Researcher: The target is the ribonuclease P protein component from a Gammaproteobacteria bacterium, which helps the enzyme's RNA subunit trim precursor tRNAs. The binder is a 75-residue minibinder.
Target sequence: MPNSLHSQVSENPAGFPKNARLLTAHQYSRVFANAKAFRDPLFTLLARTSEADSARLGLVIAKKKVKLSVQRNRIKRVARESFRRERQQLPSLDIILIAGRGMDRADNSALSKAFKRQWHKMSSFYTHTPSSST
Starting binder sequence: QELAIILRGVELMRERGASEEDIEEFASGASFMYRLFEENGDVEFDDEEDEEDENNVAYIAATAVFNAFKEEYRQ

The predicted pose of the binder on its target:
Amino acid sequence: MPNSLHSQVSENPAGFPKNARLLTAHQYSRVFANAKAFRDPLFTLLARTSEADSARLGLVIAKKKVKLSVQRNRIKRVARESFRRERQQLPSLDIILIAGRGMDRADNSALSKAFKRQWHKMSSFYTHTPSSST
Amino acid sequence: QELAIILRGVELMRERGASEEDIEEFASGASFMYRLFEENGDVEFDDEEDEEDENNVAYIAATAVFNAFKEEYRQ
């Protein structure tokens, strides 16, 4: 007998819960207005302290930088998976990924390592900075 | 003109009594969005249509500008 229909309903049907996502123009605009940049050769992360109680991720991928939709979807999936794994350890930040040129040529392992490096830098910066607590 | 789109958002915020700090923040974010679209053209966002906090004039203004730039630079 297979398991009941409770087969891991914790798997998000949208792949990412709404409270972990930047969804509105205002949420994106707020970060764009005043963000700290964390740069990688393949992408940039913009971060700002969140109005929410936990970290949220937004995604920006120019079609001229990543032309194939399958690659844009892959980049989104890898970024979301990496963020989901680190989210509980991050400060409450609003974060926008801006895809860079050549990002689609990196494999999933390389992207995951690059994201992890930036989550750690981001956490260190905001945990080390005294004013971030209030 | 793209500046005109941002200025229309600023005028809306002033008309509704938004603080100068909120207006400056809106203008800064909208200017970044403009440069993003100008440099990159059609840009894919992970967003949903205008479902949050519609009683805030800054939300209305940001949504209007964002949608205008998305339409202007649509391929």
How does this design sit?

Modeller: On a strongly basic face. Keep in mind that every structure and every binding effect we discuss is computed; nothing here has been measured. Binder helix 2 lies over target residues S29, F32 and A33, with F32, M33 and L36 making nonpolar contacts and E25 salt-bridging target R48. Binder strand 1 runs beside target I61: E44 pairs with it backbone to backbone and salt-bridges R72 and K76, while F45 sits among Y28, F32 and V60. In the next loop, D46 salt-bridges R21 and R80, and E48 salt-bridges K18. Helix 3 adds Y59, A62 and F66 around target A25 and H26.

Researcher: Start with F26->H + G29->L + T63->I + F66->I. Binder F26 and G29 lie on helix 2, lightly touching target S29, with G29 also near F32 and A33. On helix 3, T63 grazes A25 and F66 rests against it. What happens?

Modeller: Predicted affinity decreases sharply, so the starting design remains the running best. The binder is no longer placed reliably, leaving no new contacts to read. Leucine is much larger than glycine and may crowd the helix contact, but four mutations changed together and none can be singled out.

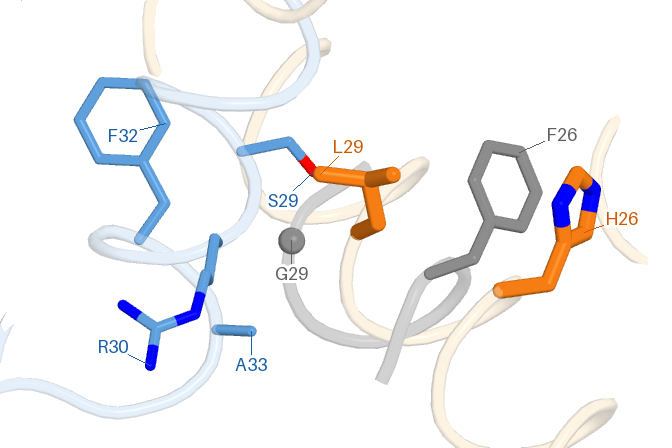
G29->L and F26->H laid onto the earlier design's pose, with old side chains gray, new ones orange and target residues S29, R30, F32 and A33 blue. Throughout, dashed lines are the polar contacts of just the one model drawn; the text goes by what most predictions agree on, which may be fewer bonds.

Researcher: Next, D47->T alone. Binder D47 is in the loop after strand 1, only lightly touching target L23 and Y28.

Modeller: This variant outperforms the start in silico and becomes the running best, so T47 is carried forward. T47 now makes firm contact with L23 and Y28, and E25 gains a salt bridge with R30. A few contacts by L36, E44 and E48 fade. Probably the uncharged, partly nonpolar threonine suits L23 and Y28 better than an acid does.

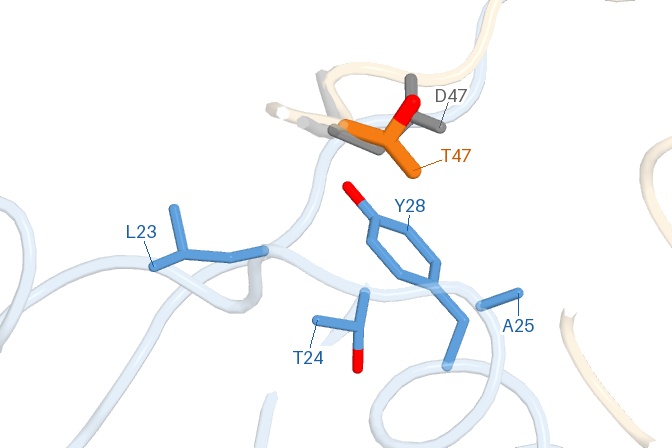
D47->T beside target residues L23, T24, A25 and Y28.

Researcher: Now F32->V + D42->S + F45->P + A58->N. Binder F32 touches target F32, L46 and I98. D42 pairs with K63 through backbone and salt bridge, F45 fills the space by Y28, F32 and V60, and A58 brushes H26.

Modeller: It ranks far lower than the running best, which stands. No dependable interface is predicted. Serine cannot keep the charge pairing with K63, and proline is a poor fit for a strand; either could contribute, but the set doesn't separate them.

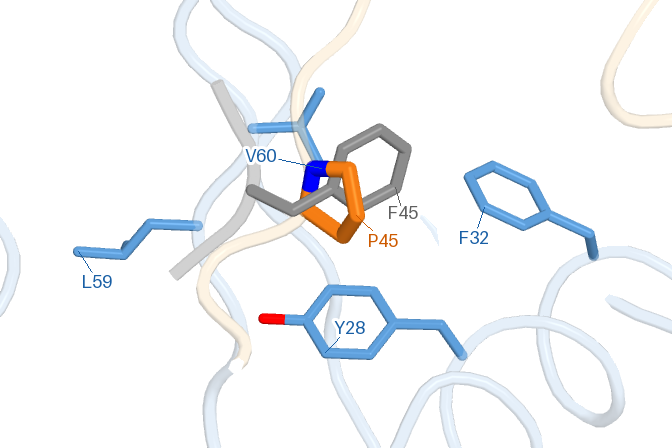
F45->P with target residues Y28, F32, L59 and V60.

Researcher: What about V43->L + D46->L + T47->Y + Y59->L? Binder V43 touches target A62, and T47 touches L23 and Y28. D46 salt-bridges R21 and R80 and hydrogen-bonds to Y28 and L59 through its backbone. Y59 meets T24 and H26.

Modeller: This is expected to be a much weaker binder, and the running best is unchanged. The predicted complex is again unreliable. One plausible cause is leucine at 46, which has no charge to offer R21 and R80, though the other three mutations may share the blame.

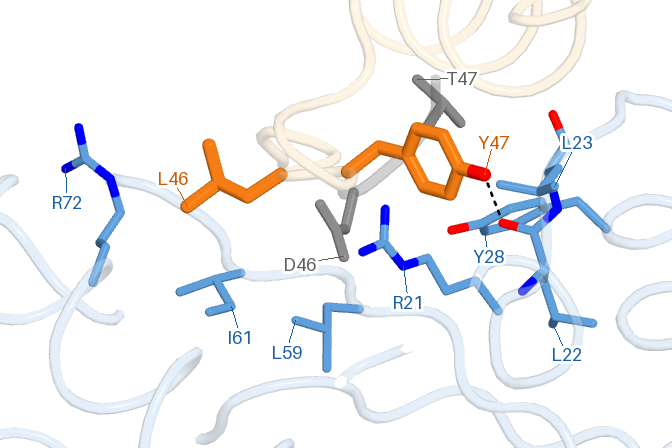
D46->L and T47->Y near target residues R21, L22, L23, Y28, L59, I61 and R72.

Researcher: A single mutation, then: S28->R. On helix 2, the serine side chain hydrogen-bonds to the backbone of target A33 and also rests on that residue.

Modeller: Predicted affinity holds level, so S28 stays. R28 keeps both the hydrogen bond and the contact with A33. With the same interactions in place, a flat result is unsurprising.

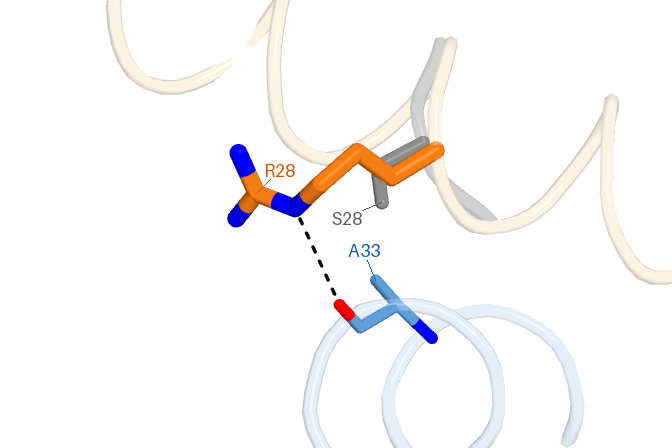
S28->R at target residue A33.

Researcher: Try F26->R + G29->P + V43->I + E44->R. Binder F26 and G29 only skim helix residues of the target, V43 touches A62, and E44 holds salt bridges with R72 and K76 plus a backbone pairing with I61.

Modeller: The variant underperforms in silico by a wide margin and is dropped. Its placement can't be trusted. Arginine at 44 would set positive charge against R72 and K76, a likely problem, while proline inside a helix may be another.

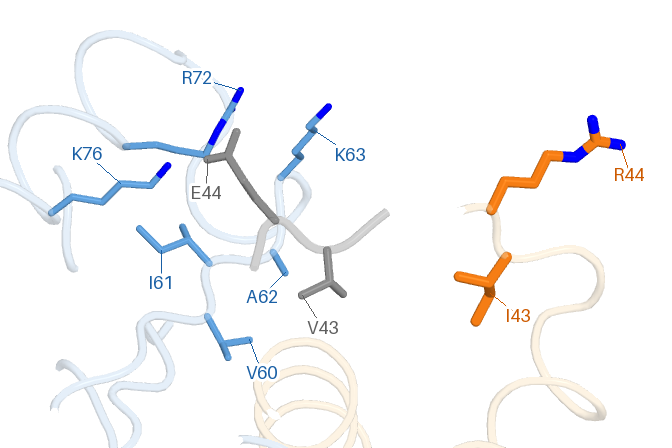
E44->R and V43->I laid onto the earlier design's pose, with target residues V60, I61, A62, K63, R72 and K76.

Researcher: D42->E alone? Binder D42 meets target K63 by backbone pairing, side-chain contact and salt bridge.

Modeller: There is no real shift in predicted affinity, and D42 remains in the running best. E42 reproduces all three interactions. Both side chains carry the negative charge that K63 can pair with, so the extra length seems to matter little here.

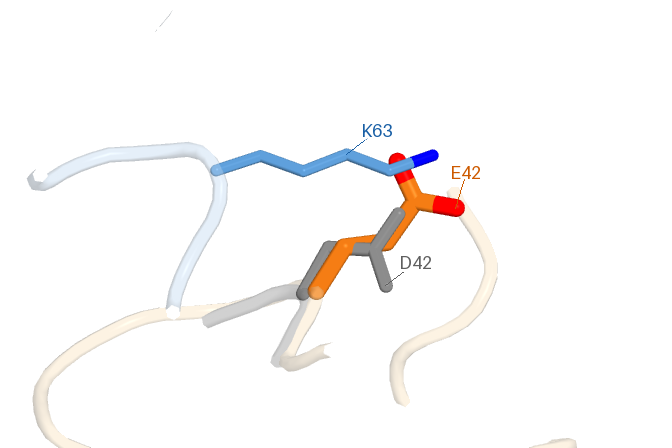
D42->E facing target residue K63.

Researcher: And F32->Y, where the binder phenylalanine touches target F32, L46 and I98?

Modeller: It ranks level with the running best, which keeps F32. Y32 touches the same three residues. Tyrosine retains the aromatic ring, which probably explains why so little changes.

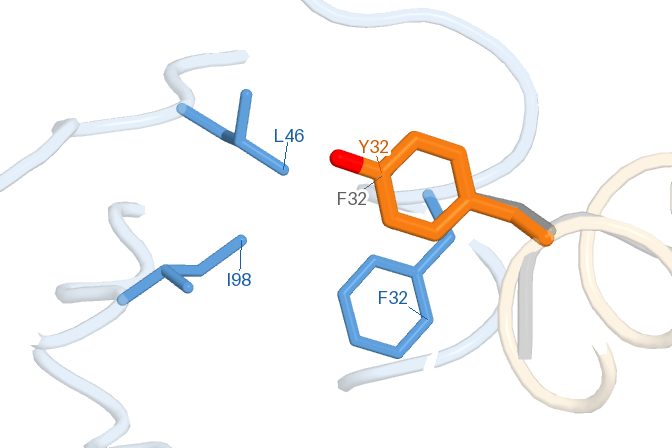
F32->Y with target residues F32, L46 and I98.

Researcher: N56->L next. This binder residue sits in the loop before helix 3 and makes only a slight contact with target H26.

Modeller: Predicted affinity falls steeply, and N56 stays. The binder loses its reliable placement. So slight a contact doesn't explain so large a drop; N56 may matter to the binder's own loop, but the contacts can't show that.

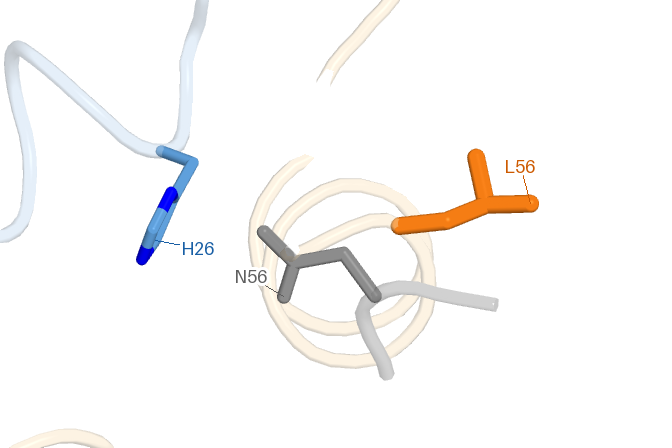
N56->L laid onto the earlier design's pose, near target residue H26.

Researcher: Back to helix 2 with S28->K. The serine still hydrogen-bonds to the backbone of target A33 and touches that residue.

Modeller: In silico it neither outperforms nor underperforms the running best, so S28 is retained. K28 keeps the contact with A33 but not the hydrogen bond. That bond seems to contribute little to the prediction.

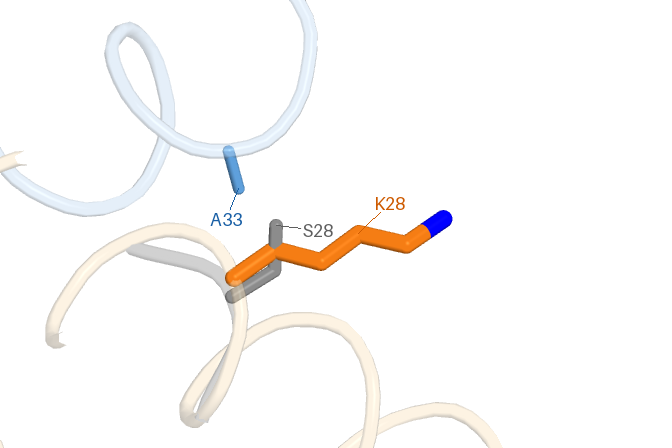
S28->K at target residue A33.

Researcher: Consider S28->I + E39->R + F45->R + A62->G. Besides S28 at A33, binder E39 makes a backbone hydrogen bond to target K64, F45 touches Y28, F32 and V60, and A62 touches A25 and H26.

Modeller: Expect a far weaker binder; nothing is carried forward. No trustworthy pose remains. A charged arginine at 45 is a poor match for the largely nonpolar surroundings of F32 and V60, although the combination hides each mutation's share.

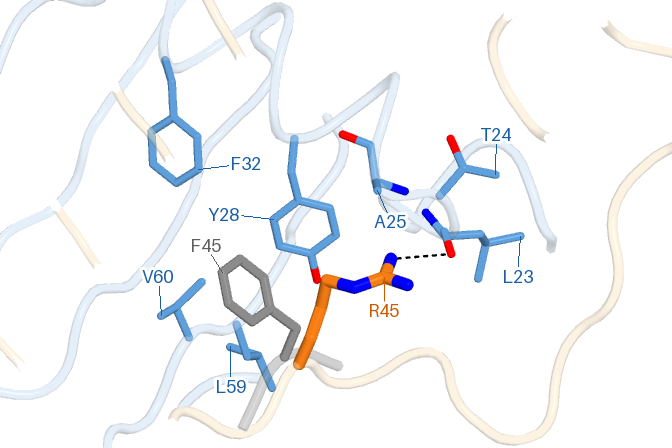
F45->R with target residues L23, T24, A25, Y28, F32, L59 and V60.

Researcher: D42->Y + E44->W + F45->W + Y59->S puts three aromatics around the strand. The old residues pair with K63 (D42), with I61, R72 and K76 (E44), touch Y28, F32 and V60 (F45), and touch T24 and H26 (Y59).

Modeller: It ranks far below the running best, which is unchanged. This time the interface can be read. W45 keeps its three neighbors and W44 its backbone pairing, but the salt bridges to K63, R72 and K76 vanish. S59 retains only H26. E51 gains a bridge to K18, while E25 loses R30 and V43 loses A62. Swapping two acids for uncharged aromatics on a basic surface is the likeliest cost.

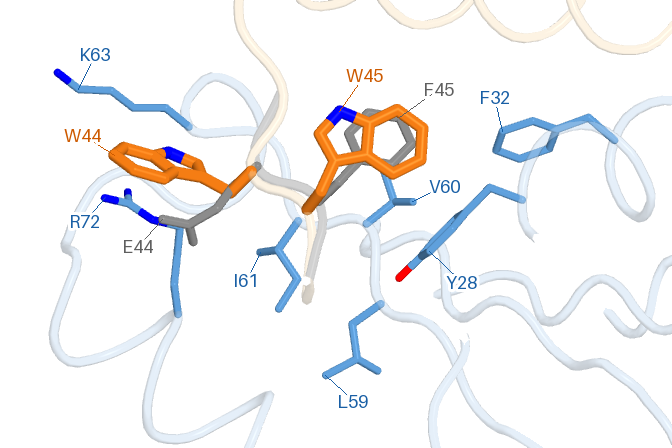
E44->W and F45->W among target residues Y28, F32, L59, V60, I61, K63 and R72.

Researcher: Then E44->Q + D46->S + E48->K + F66->L. Binder E44 bridges R72 and K76, D46 bridges R21 and R80, E48 bridges K18 and R21, and F66 rests on A25.

Modeller: Predicted affinity collapses, and the running best stands. The complex isn't placed with confidence. Three acids are lost together, one of them replaced by a lysine that would face K18 and R21, so charge is the probable issue.

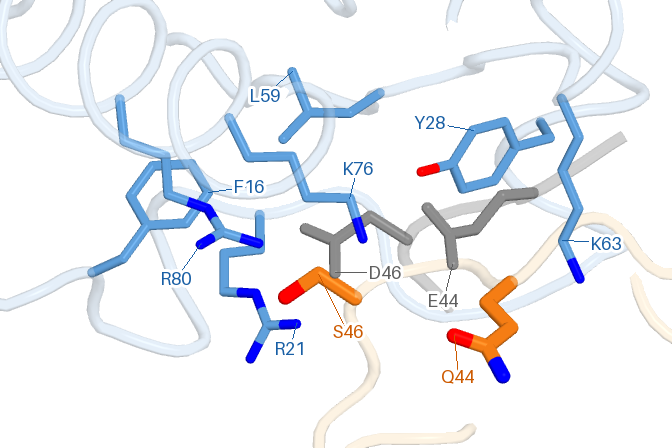
D46->S and E44->Q laid onto the earlier design's pose, with target residues F16, R21, Y28, L59, K63, K76 and R80.

Researcher: D42->E + E51->V + F66->L + Y73->F? Binder D42 pairs with K63 and F66 touches A25. E51, in the loop, and Y73, on helix 3, have no steady target contact.

Modeller: This variant is expected to be a stronger binder and becomes the running best, carrying E42, V51, L66 and F73 forward. E42 and L66 keep the old contacts, V51 newly touches L23 and T24, and F73 still touches nothing. T47 adds T24 and E48 adds L23, while E25 loses R30. V51's nonpolar contact may help, but the set doesn't isolate it.

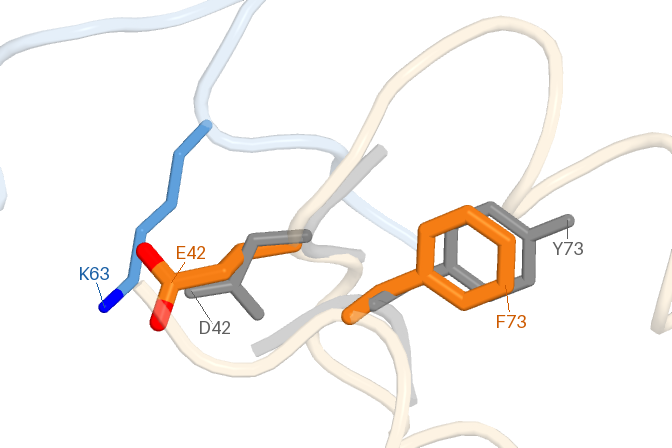
D42->E and Y73->F, with target residue K63.

Researcher: M33->W alone? On helix 2, the binder methionine touches target A25, S29 and F32.

Modeller: It underperforms heavily in silico, so M33 stays. The predicted pose is lost. Tryptophan is bulkier and more rigid than methionine, and probably doesn't fit this spot.

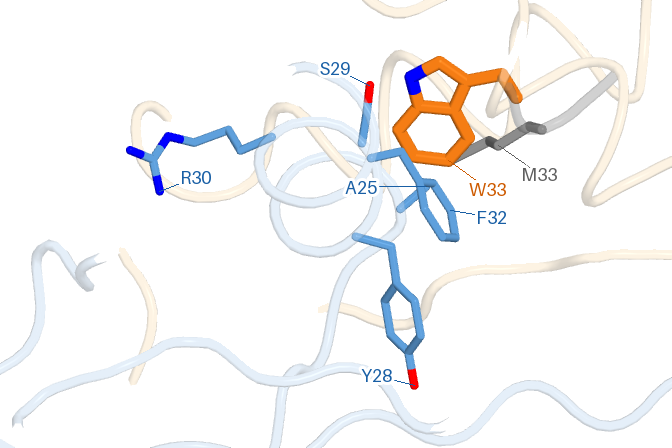
M33->W laid onto the earlier design's pose, with target residues A25, Y28, S29, R30 and F32.

Researcher: Now G29->A + L36->I + T47->V + L66->F. G29 lightly touches S29, F32 and A33; L36 touches F32; T47 touches L23, T24 and Y28; L66 touches A25.

Modeller: Predicted affinity decreases greatly, and none of the four is kept. Yet most contacts survive: A29 meets S29 and A33, while I36 and F66 hold theirs. V47 loses L23, as does V51, and A58 and A62 lose H26 and A25 respectively. These losses look too modest to explain the size of the drop.

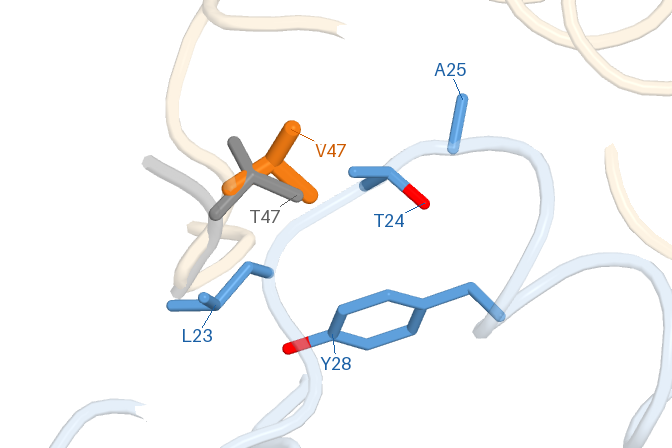
T47->V with target residues L23, T24, A25 and Y28.

Researcher: E25->D + E42->D + E44->D + L66->F shortens three acids. They pair with R48 (E25), K63 (E42), and I61, R72 and K76 (E44); L66 touches A25.

Modeller: The variant ranks lower, though not drastically, and the running best holds. D25 keeps R48 and F66 keeps A25. D42 loses K63, and D44 loses its partners, leaving a faint touch on L59. E39 gains a bridge to K65, but V43 loses A62. The shorter side chain may fail to reach at 44; at 42, aspartate paired well earlier, so length alone can't be the reason.

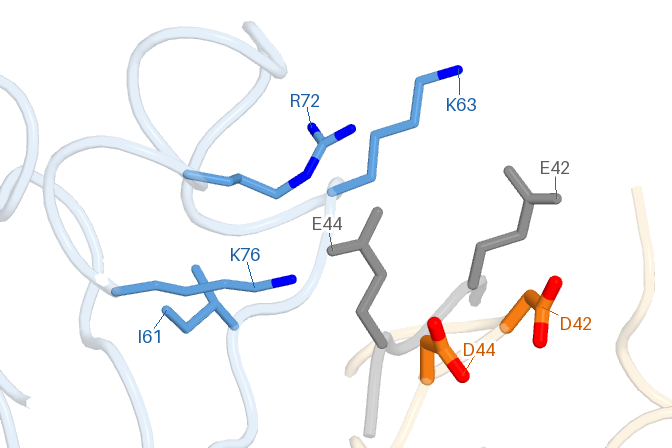
E44->D and E42->D with target residues I61, K63, R72 and K76.

Researcher: S28->R + F32->K + E48->D + E52->K? S28 touches A33, and F32 touches target F32, L46 and I98. E48 bridges R21, pairs with L23 by backbone and touches K18. E52 has no steady contact.

Modeller: It outperforms the running best in silico, and all four mutations are carried forward. R28 regains a hydrogen bond to the backbone of A33. K32 keeps only target F32, D48 bridges both K18 and R21, and K52 still touches nothing. E25 recovers R30, while E44 loses contact with K63. The added salt bridges may help, but S28->R was neutral alone, and the other three are never tested separately.

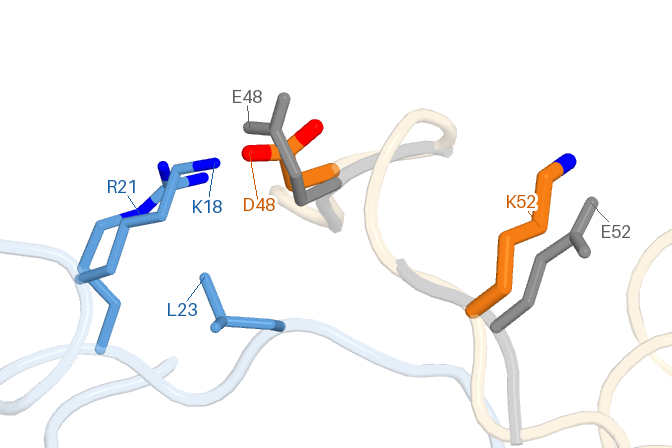
E48->D and E52->K near target residues K18, R21 and L23.

Researcher: So which design finishes on top?

Modeller: That last variant is the overall best, and it is predicted to bind far more strongly than the start.
Final binder sequence: QELAIILRGVELMRERGASEEDIEEFARGASKMYRLFEENGEVEFDTDEDVKDENNVAYIAATAVLNAFKEEFRQ

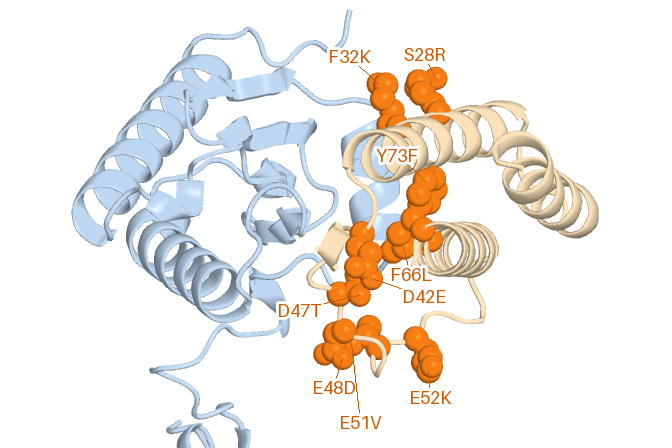
The whole final complex, target pale blue and binder pale orange, with side chains that differ from the start shown as orange spheres.

Researcher: What does this target want from a binder?

Modeller: The predictions favor acids facing its basic patches. Glutamate at 44 serves R72 and K76, and every replacement tried there sits in a losing set. Aspartate at 46 serves R21 and R80, and an acid at 48 serves K18 and R21. At 42, either acid can meet K63. Avoid neutral or positive replacements at these positions, though all of those came in mixed sets.

Between the charges, the target favors nonpolar contact: phenylalanine at 45 beside Y28, F32 and V60, and methionine at 33, where tryptophan alone fails. Threonine at 47 clearly beats aspartate. Valine at 51 and leucine at 66 belong to a winning set, but their own shares are unknown.

Some positions are forgiving. Serine, lysine and arginine at 28 score alike, and 32 accepts phenylalanine or tyrosine, with lysine appearing in the best design. Asparagine at 56 is best left alone, even though its contacts don't say why.